An arginine flanked by tyrosines marked the binding site on the head-to-tail stopper from an unclassified member of the Caudoviricetes. A 67-residue helical minibinder was varied against this target, with a script choosing the mutations. Each candidate was compared with the parent sequence, the best design up to that point. All structures and outcomes here came from computation, and none from measurement.

Target sequence: MTSLTSHLLKQRADLYRKTSASDGQGGTTYSFSLVKANVKCKIDQASGSEQFEAQQAGGSMTHKIYLEHDLNVRRGDEIRHSGDAYRVDLVYAPSTPGVYRRADSELIQPEGVDF

Starting binder: SESPLRRLIRRLEAARSKREARRAIREVLRRARGTDEAEAVLDMVDLARDYVPDLPSDAEVFAILNQ

The predicted pose of the binder on its target:
């Protein structure tokens, strides 16, 4: 059964997660791998006060990304949408289960764009 | 019993006018104020605003919370 909140999540993004592998020399290499494509979401810009409060807590946030309640999103994941990448800093869910999750995220430079 | 967050969702789905939606938001925000669901109720208002026309503005929501 689709939750009522999922009807409000009209955008689609891809979820990536950092993975590790041996580099063949005793060390570790890291890359991002696709966890789930075409994830329902709504991406909103955080207000100035929300961004300030995140900095006071030692984090960085530019956007709030609303997601389905059962998506296994984690801090450090990247949500990629329309050429932009958002690094997840904090995952919030309300006390009432089964409604939604929110990934407080930082917009980083789009992949493949030089400055 | 029905949580403030689920009550808000139900009331917004049933609303047929700006007045009904605004009333639902006001009543649910008052019940959620000072609880751990206040943030979630505010998130739901923000989430719904793009898809349900004529919901209360940020200033109106702030006024409700400070009554």
């Amino acid at each position: 059964m689709t939750s009522l909140t999922s009807h409000l999540l009209k955008q689609r993004a891809d979820l990536y997660r950092k993975t590790s592998a041996s580099d063949g020399q005793g060390g570790t290499t890291y890359s991002f791998s696709l966890v789930k494509a075409n994830v329902k979401c709504k991406i909103d810009q955080a207000s100035g006060s929300e961004q300030f409060e995140a900095q006071q807590a030692g984090g960085s946030m530019t956007h709030k990304i609303y997601l389905e309640h059962d998506l296994n999103v984690r801090r450090g994941d990247e949500i990629r949408h329309s050429g932009d990448a958002y690094r997840v800093d904090l995952v919030y869910a309300p006390s009432t289960p089964g409604v939604y999750r929110r990934a407080d995220s930082e917009l980083i430079q789009p992949e493949g764009v030089d400055f | 019993s029905e949580s403030p967050l689920r009550r808000l969702i139900r009331r917004l789905e049933a609303a047929r006018s700006k007045r009904e939606a605004r009333r639902a938001i006001r009543e649910v925000l008052r019940r959620a104020r000072g609880t751990d669901e206040a943030e979630a109720v505010l998130d739901m208002v923000d989430l719904a605003r793009d898809y349900v026309p004529d919901l209360p503005s940020d200033a109106e929501v702030f006024a409700i919370l400070n009554q």

The target's Arg102, Tyr66, Tyr92, Lys42 and Lys64 lay on strands, beside a loop running from Pro94 to Tyr100 and a helix bearing Leu4 and Leu8. The binder met this surface mainly with its first and third helices.

## Candidate 1: Asp43Val/Asp46Tyr

Two aspartates on the binder's third helix were replaced. Asp43 had hydrogen-bonded to and packed against target Tyr66 and Tyr100 while forming a salt bridge with Arg102, and Asp46 had paired with target Lys64. Binding dropped sharply, per the model. No reliable pose emerged. Losing the network around Asp43 was a plausible cause, although this candidate could not separate the two mutations.

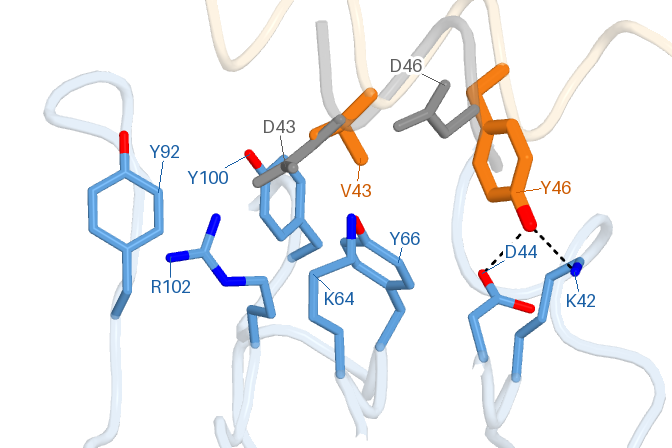
Asp43Val/Asp46Tyr is shown with old side chains in gray, new ones in orange, and target residues, including Lys64, Tyr66, Tyr100 and Arg102, in blue. Here and below, any dashes link polar atoms that lie close in one sampled model; the description keeps to bonds found in a majority of the models.

## Candidate 2: Leu47Pro

Proline replaced binder Leu47, which had rested against target Leu8, Lys42 and Tyr66. The predicted effect on affinity was severely detrimental, and the binder could not be placed with confidence. Proline lacks the backbone amide hydrogen that a helix needs, so it probably distorted the third helix as well as removing a hydrophobic contact.

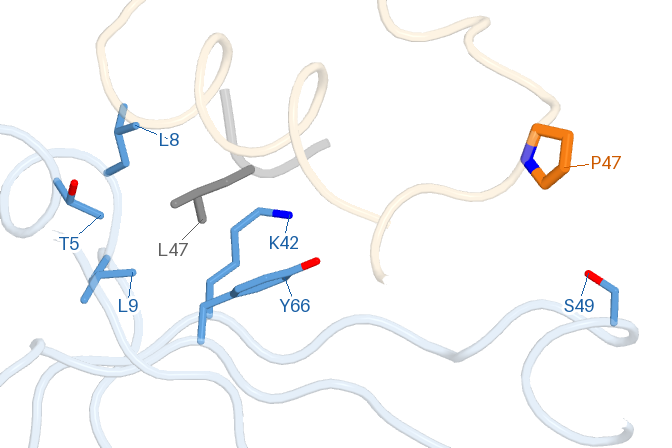
Leu47Pro is laid onto the earlier design's pose, near target Leu8, Lys42 and Tyr66.

## Candidate 3: Tyr51Trp

Farther along the third helix, Tyr51, which had lain against target Leu8 and Lys10, became tryptophan. In the prediction, the mutant looked like a wash, and the parent sequence was kept. Tryptophan retained target Leu8 and exchanged Lys10 for Leu4, suggesting that either aromatic ring could find comparable packing here.

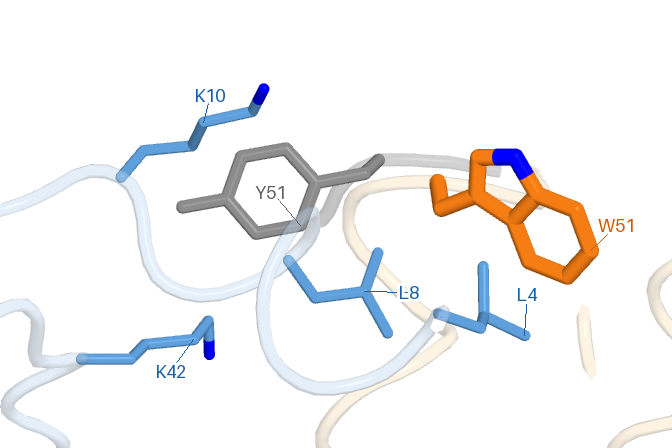
Tyr51Trp is shown with target Leu4, Leu8, Lys10 and Lys42.

## Candidate 4: Ile25Val/Phe62Leu

Ile25 in the binder's second helix and Phe62 in its fourth were exchanged for smaller hydrophobic residues. Neither had made steady contact with the target. The variant was predicted to be a stronger binder and became the parent sequence.

The new residues also stayed out of the interface, and binder Ala40 lost its packing against target Tyr100. The contacts therefore did not explain the gain. An adjustment within the binder's fold was possible, but neither mutation could be credited alone.

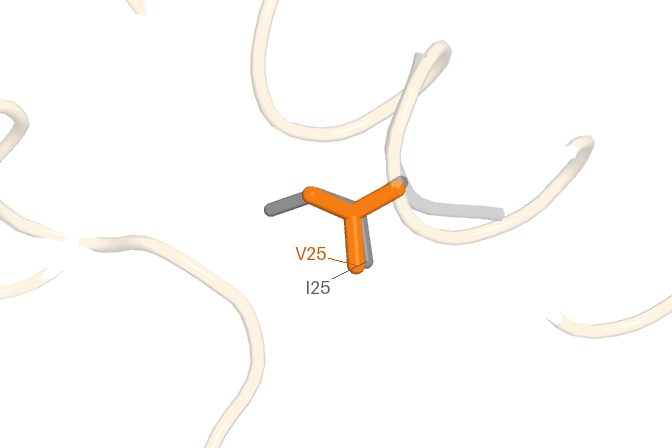
Ile25Val is shown, with no target residue near enough to be drawn.

## Candidate 5: Asp46Ala

Alanine was tried in place of binder Asp46, the salt-bridge partner of target Lys64. Modelled binding rose, and the mutation was carried forward. Ala46 made no lasting target contact, while binder Tyr51 gained a hydrogen bond to the backbone of target His7. An exposed salt bridge often contributes little because water competes for both charges, and alanine's preference for helices may have outweighed the loss.

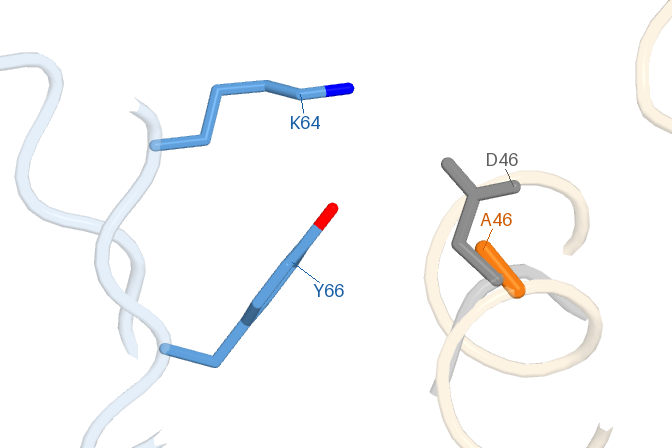
Asp46Ala is shown with target Lys64 and Tyr66.

## Candidate 6: Asp43Ser

Binder Asp43, which had engaged target Tyr66, Tyr100 and Arg102, was changed to serine. The computed effect on affinity was strongly detrimental, with no dependable pose. This single mutation isolated the importance of position 43. Serine can form hydrogen bonds, but it probably lacked both the reach and the charge to serve the tyrosines and the arginine together.

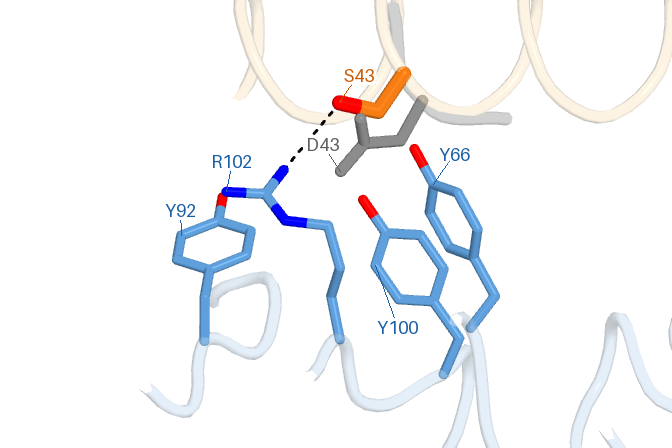
Asp43Ser is shown with target Tyr66, Tyr92, Tyr100 and Arg102.

## Candidate 7: Glu37Tyr

Tyrosine replaced Glu37 at the start of the third helix, where glutamate had hydrogen-bonded to both the backbone and the side chain of target Thr96. The mutant looked like a large step backward in the model.

Tyrosine kept only the side-chain bond. Binder Ser3, Arg6 and Ile9 also lost contacts with target Thr96, Pro97 and Val99, respectively. The bulky ring seemed to have loosened the binder's hold along the target loop.

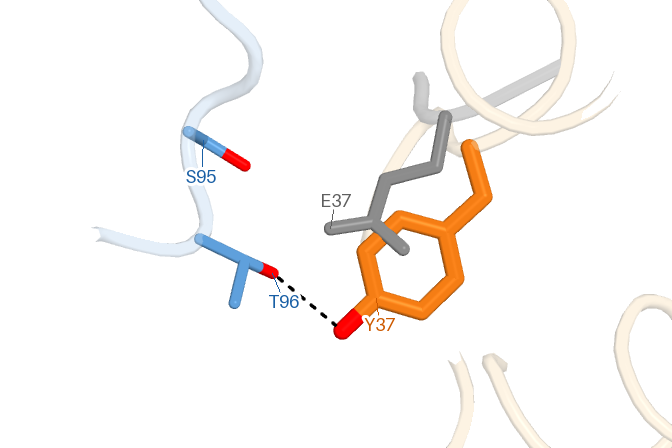
Glu37Tyr is shown with target Ser95 and Thr96.

## Candidate 8: Ala40Trp

Ala40, on the third helix, had packed against target Pro94 and was changed to tryptophan. This variant was predicted to be a far weaker binder than the parent sequence. No trustworthy complex was obtained. The helix probably approached the target too closely here to accommodate an indole ring.

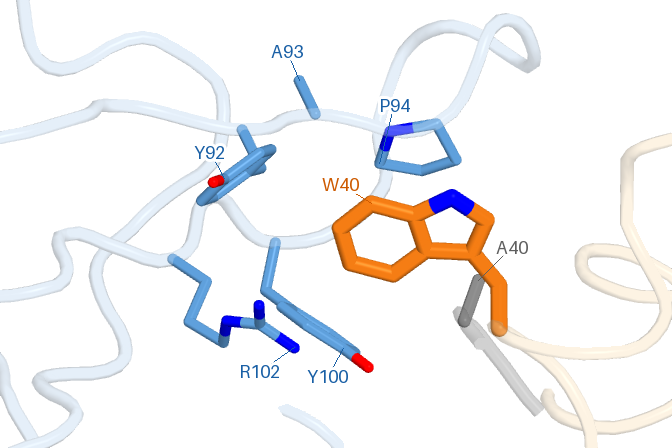
Ala40Trp is shown near target Tyr92, Pro94, Tyr100 and Arg102.

## Candidate 9: Leu12Phe/Glu13Pro

Two neighbours in the binder's first helix were mutated. Both had packed against target Leu4, and Glu13 had also hydrogen-bonded to its backbone. Binding fell steeply, according to the model.

Neither new residue touched the target steadily. Binder Glu37 and Tyr51 lost hydrogen bonds to the target backbone, although Met44 gained contact with target Thr5. Proline may have disrupted the helix, but its effect could not be separated from that of phenylalanine.

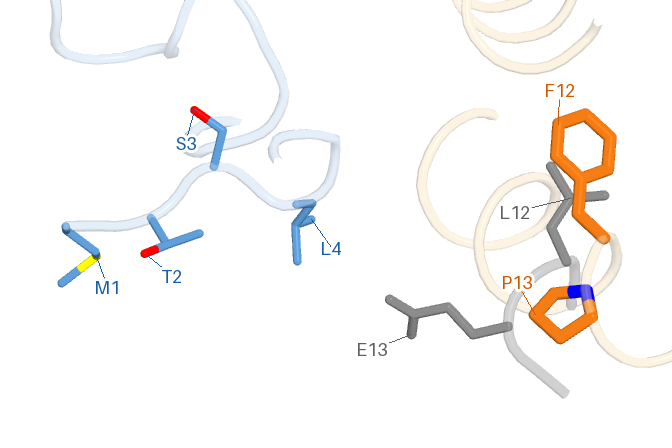
Leu12Phe/Glu13Pro is shown with target Met1, Thr2, Ser3 and Leu4.

## Candidate 10: Ala40Val

Valine replaced binder Ala40, whose methyl group had met target Pro94. The expected effect on affinity was highly detrimental, and the model found no convincing pose. Valine adds only two carbons, so together with the tryptophan result this suggested very little spare room. Its branching near the backbone is also less suited to a helix.

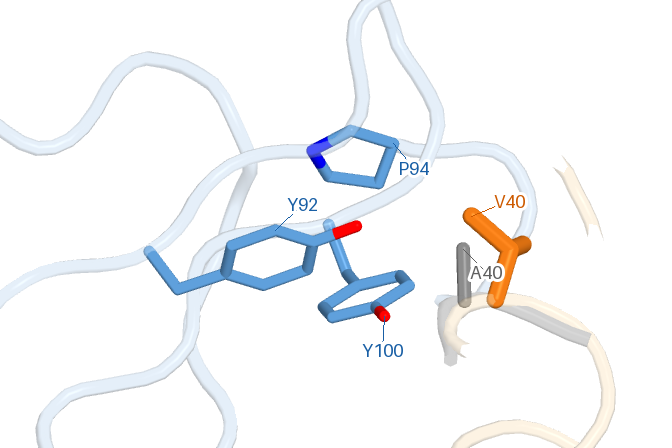
Ala40Val is shown with target Tyr92, Pro94 and Tyr100.

## Candidate 11: Asp43Trp/Asp50Gln

This candidate changed binder Asp43, the partner of target Tyr66, Tyr100 and Arg102, and binder Asp50, which had formed a salt bridge with target Lys42. As modelled, it looked like a major setback. Its placement was too uncertain to assign contacts. A large neutral ring at position 43 could have accounted for the result, leaving the separate value of Asp50 unknown.

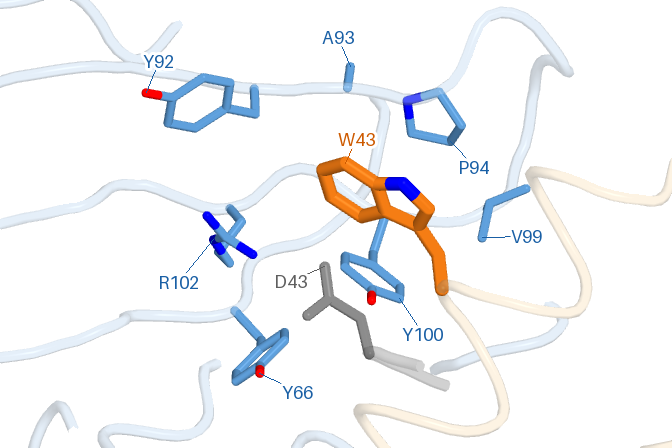
Asp43Trp is shown near target Tyr66, Tyr92, Tyr100 and Arg102.

## Candidate 12: Leu42Arg

Arginine replaced Leu42, a third-helix residue that had made no consistent target contact. The variant was computed to be a stronger binder and became the parent sequence.

Arg42 formed a salt bridge with target Glu50. It also came near the like charge of target Lys64, and binder Tyr51 lost its contacts with target His7. The long side chain had reached a new partner, which apparently outweighed these costs.

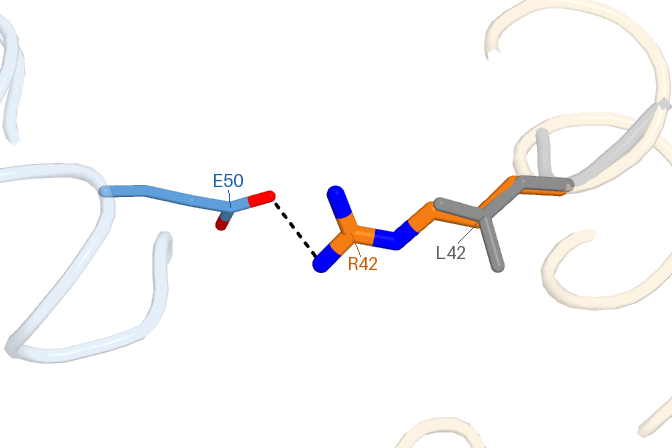
Leu42Arg is shown with target Glu50.

## Candidate 13: Met44His

Histidine was tried at Met44 in the third helix, which had only grazed target Thr5, Leu8, Val99 and Tyr100. Predicted binding dropped greatly.

Histidine still brushed target Thr5 and Leu8. Binder Leu5 and Ile9 lost packing against target Thr96 and Val99, respectively, while Arg6 gained contact with target Leu4. Flexible, nonpolar methionine may have supported the surrounding packing in a way that a polar residue could not.

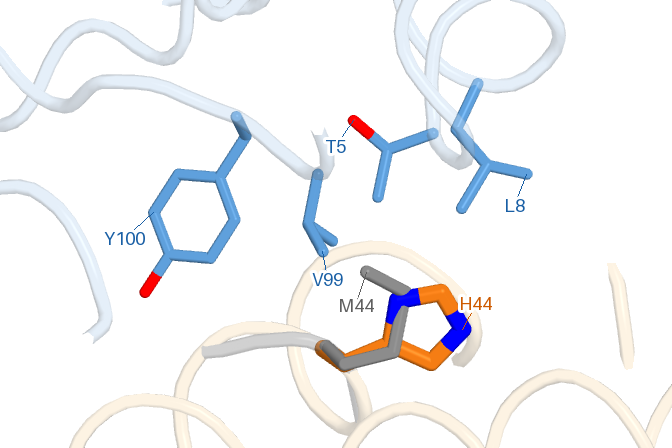
Met44His is shown with target Thr5, Leu8, Val99 and Tyr100.

## Candidate 14: Ile9Met/Asp43Asn

Ile9, on the first helix, had packed against target Leu4 and Val99. It was mutated along with binder Asp43, which had held target Tyr66, Tyr100 and Arg102. The modelled effect on affinity was very detrimental.

Methionine kept both partners. Asparagine touched target Tyr66 and hydrogen-bonded to Tyr100 and Arg102, but could form no salt bridge, and binder Arg42 lost its own to target Glu50. Packing gained elsewhere did not compensate. The missing charge was a likely cause, though Ile9Met could have contributed.

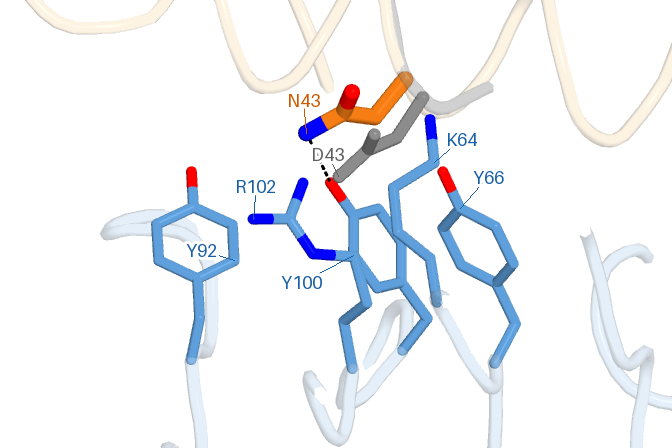
Asp43Asn is shown near target Tyr66, Tyr100 and Arg102.

## Candidate 15: Asp43Glu/Tyr51His

Binder Asp43 was lengthened to glutamate amid target Tyr66, Tyr100 and Arg102, and binder Tyr51, which had touched target Leu8 and Lys10, became histidine. The prediction made this mutant look like a step backward.

Glutamate preserved the hydrogen bonds and salt bridge, and histidine kept both contacts. However, binder Glu39, Arg42 and Leu47 lost contacts with target Tyr92, Glu50 and Leu8, respectively. Retaining the charge may have made this the mildest loss involving position 43, with the extra length displacing its neighbours, but neither mutation was tested alone.

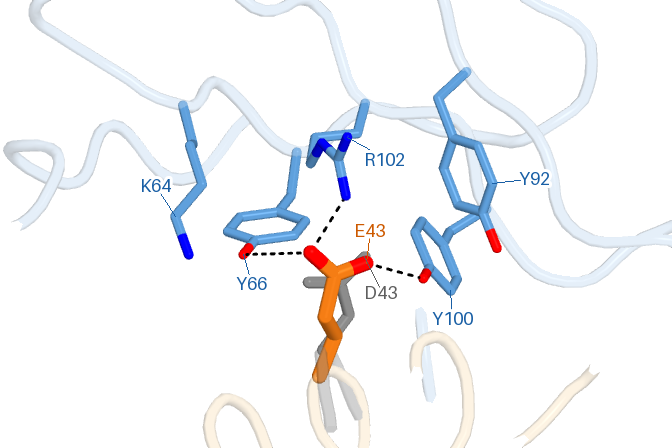
Asp43Glu is shown near target Tyr66, Tyr92, Tyr100 and Arg102.

## Candidate 16: Asp36Thr

Threonine replaced Asp36, which had hydrogen-bonded to target Ser95 from the loop before the third helix. The variant was predicted to bind about as well as the parent sequence, which was retained. Threonine only skimmed target Ser95, and binder Leu47 lost contact with target Leu8. The peripheral hydrogen bond thus appeared dispensable.

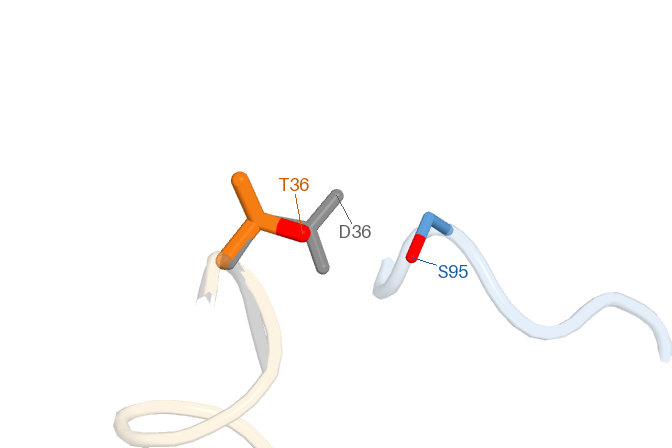
Asp36Thr is shown with target Ser95.

## Candidate 17: Glu39Tyr

Tyrosine was tried at Glu39 in the third helix, which had packed against target Tyr92 and formed a salt bridge with Arg102. Binding declined, per the model. The ring lost both interactions and made only glancing contact with target Tyr100, although binder Tyr51 gained a hydrogen bond to the backbone of target Leu8. The target's arginine seemed to favor a second acidic partner.

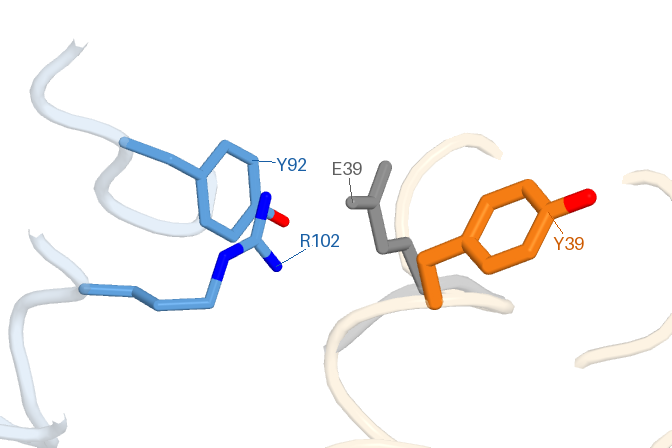
Glu39Tyr is shown with target Tyr92 and Arg102.

## Candidate 18: Leu12Gln

Glutamine replaced binder Leu12, which in this parent sequence had lightly touched target Leu4. The predicted effect on affinity was detrimental.

Glutamine made no steady target contact. Binder Leu5 and Leu47 lost some packing, Met44 gained some, and Asp58 approached the like charge of target Glu50. These scattered changes suggested that leucine had helped position the binder's helices.

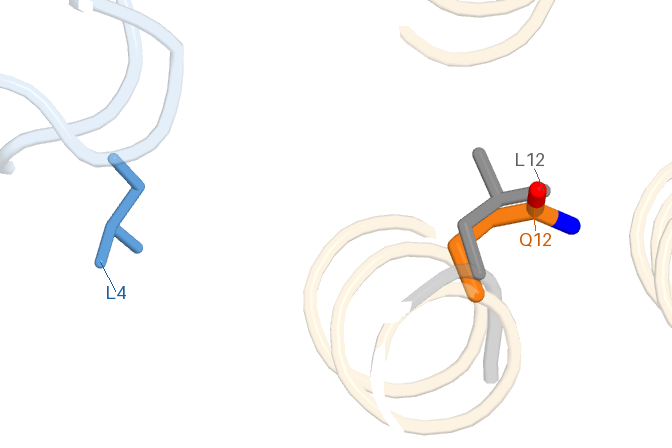
Leu12Gln is shown with target Leu4.

## Candidate 19: Asp36Ser/Met44Asn

Serine replaced binder Asp36, the hydrogen-bond partner of target Ser95, and asparagine replaced binder Met44, which had lain loosely against target Thr5, Leu8, Val99 and Tyr100. The mutant looked like a substantial step backward in the calculation.

Both new residues touched the target only faintly. Binder Glu37 gained a hydrogen bond to target Ser95 and Ala40 gained packing against target Tyr100, so the contacts did not readily explain the loss. The earlier Asp36Thr and Met44His results pointed toward polarity at position 44, without proving it responsible.

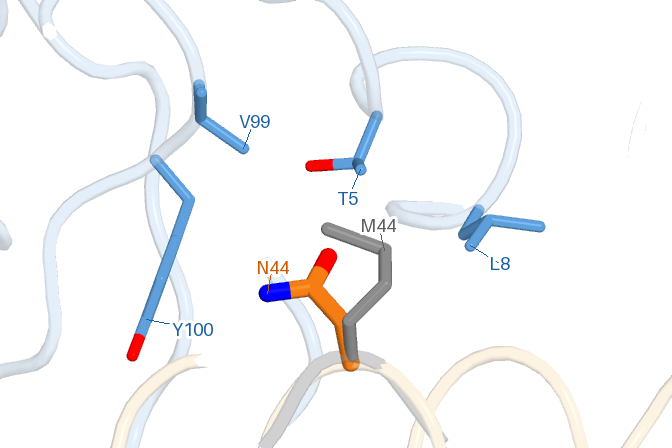
Met44Asn is shown with target Thr5, Leu8, Val99 and Tyr100.

## The resulting design

The best design was candidate 12, which carried Ile25Val/Leu42Arg/Asp46Ala/Phe62Leu. It was predicted to bind far better than the starting binder, and its interface was modelled with confidence.

Final binder: SESPLRRLIRRLEAARSKREARRAVREVLRRARGTDEAEAVRDMVALARDYVPDLPSDAEVLAILNQ

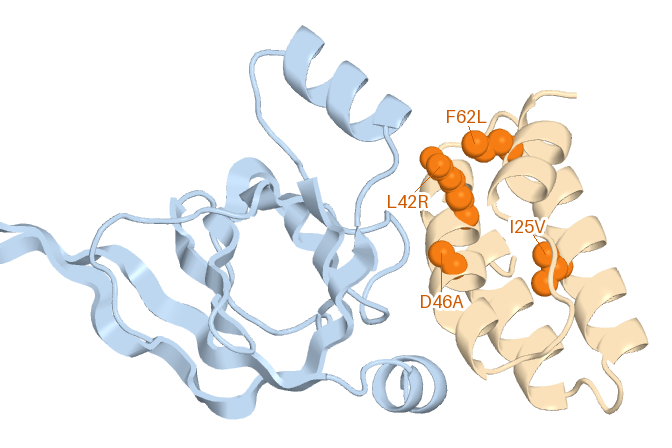
The final complex is shown with the target in pale blue, the binder in pale orange, and side chains that differ from the start as orange spheres.

The predictions favored a binder whose third helix presented acidic side chains to target Arg102. Aspartate at position 43 was central, engaging target Tyr66 and Tyr100 as well, with glutamate at 39 in support. The same helix did best with glutamate at 37 for target Thr96, a small alanine at 40 against target Pro94, and arginine at 42 reaching target Glu50. Leucine at 47 and an aromatic residue at 51 covered target Leu8. Binder Asp50 paired with target Lys42, and the first helix supplied hydrophobic packing through Leu5 and Ile9, although none of these three was tested alone.

The predictions also favored nonpolar Leu12 and Met44 in the binder despite their light contacts, alanine over aspartate at 46, and Val25 with Leu62 away from the interface, while position 36 tolerated threonine. They argued against replacing Asp43, enlarging Ala40, putting tyrosine at 37 or 39, making 12 or 44 polar, and introducing proline into the helices that faced the target.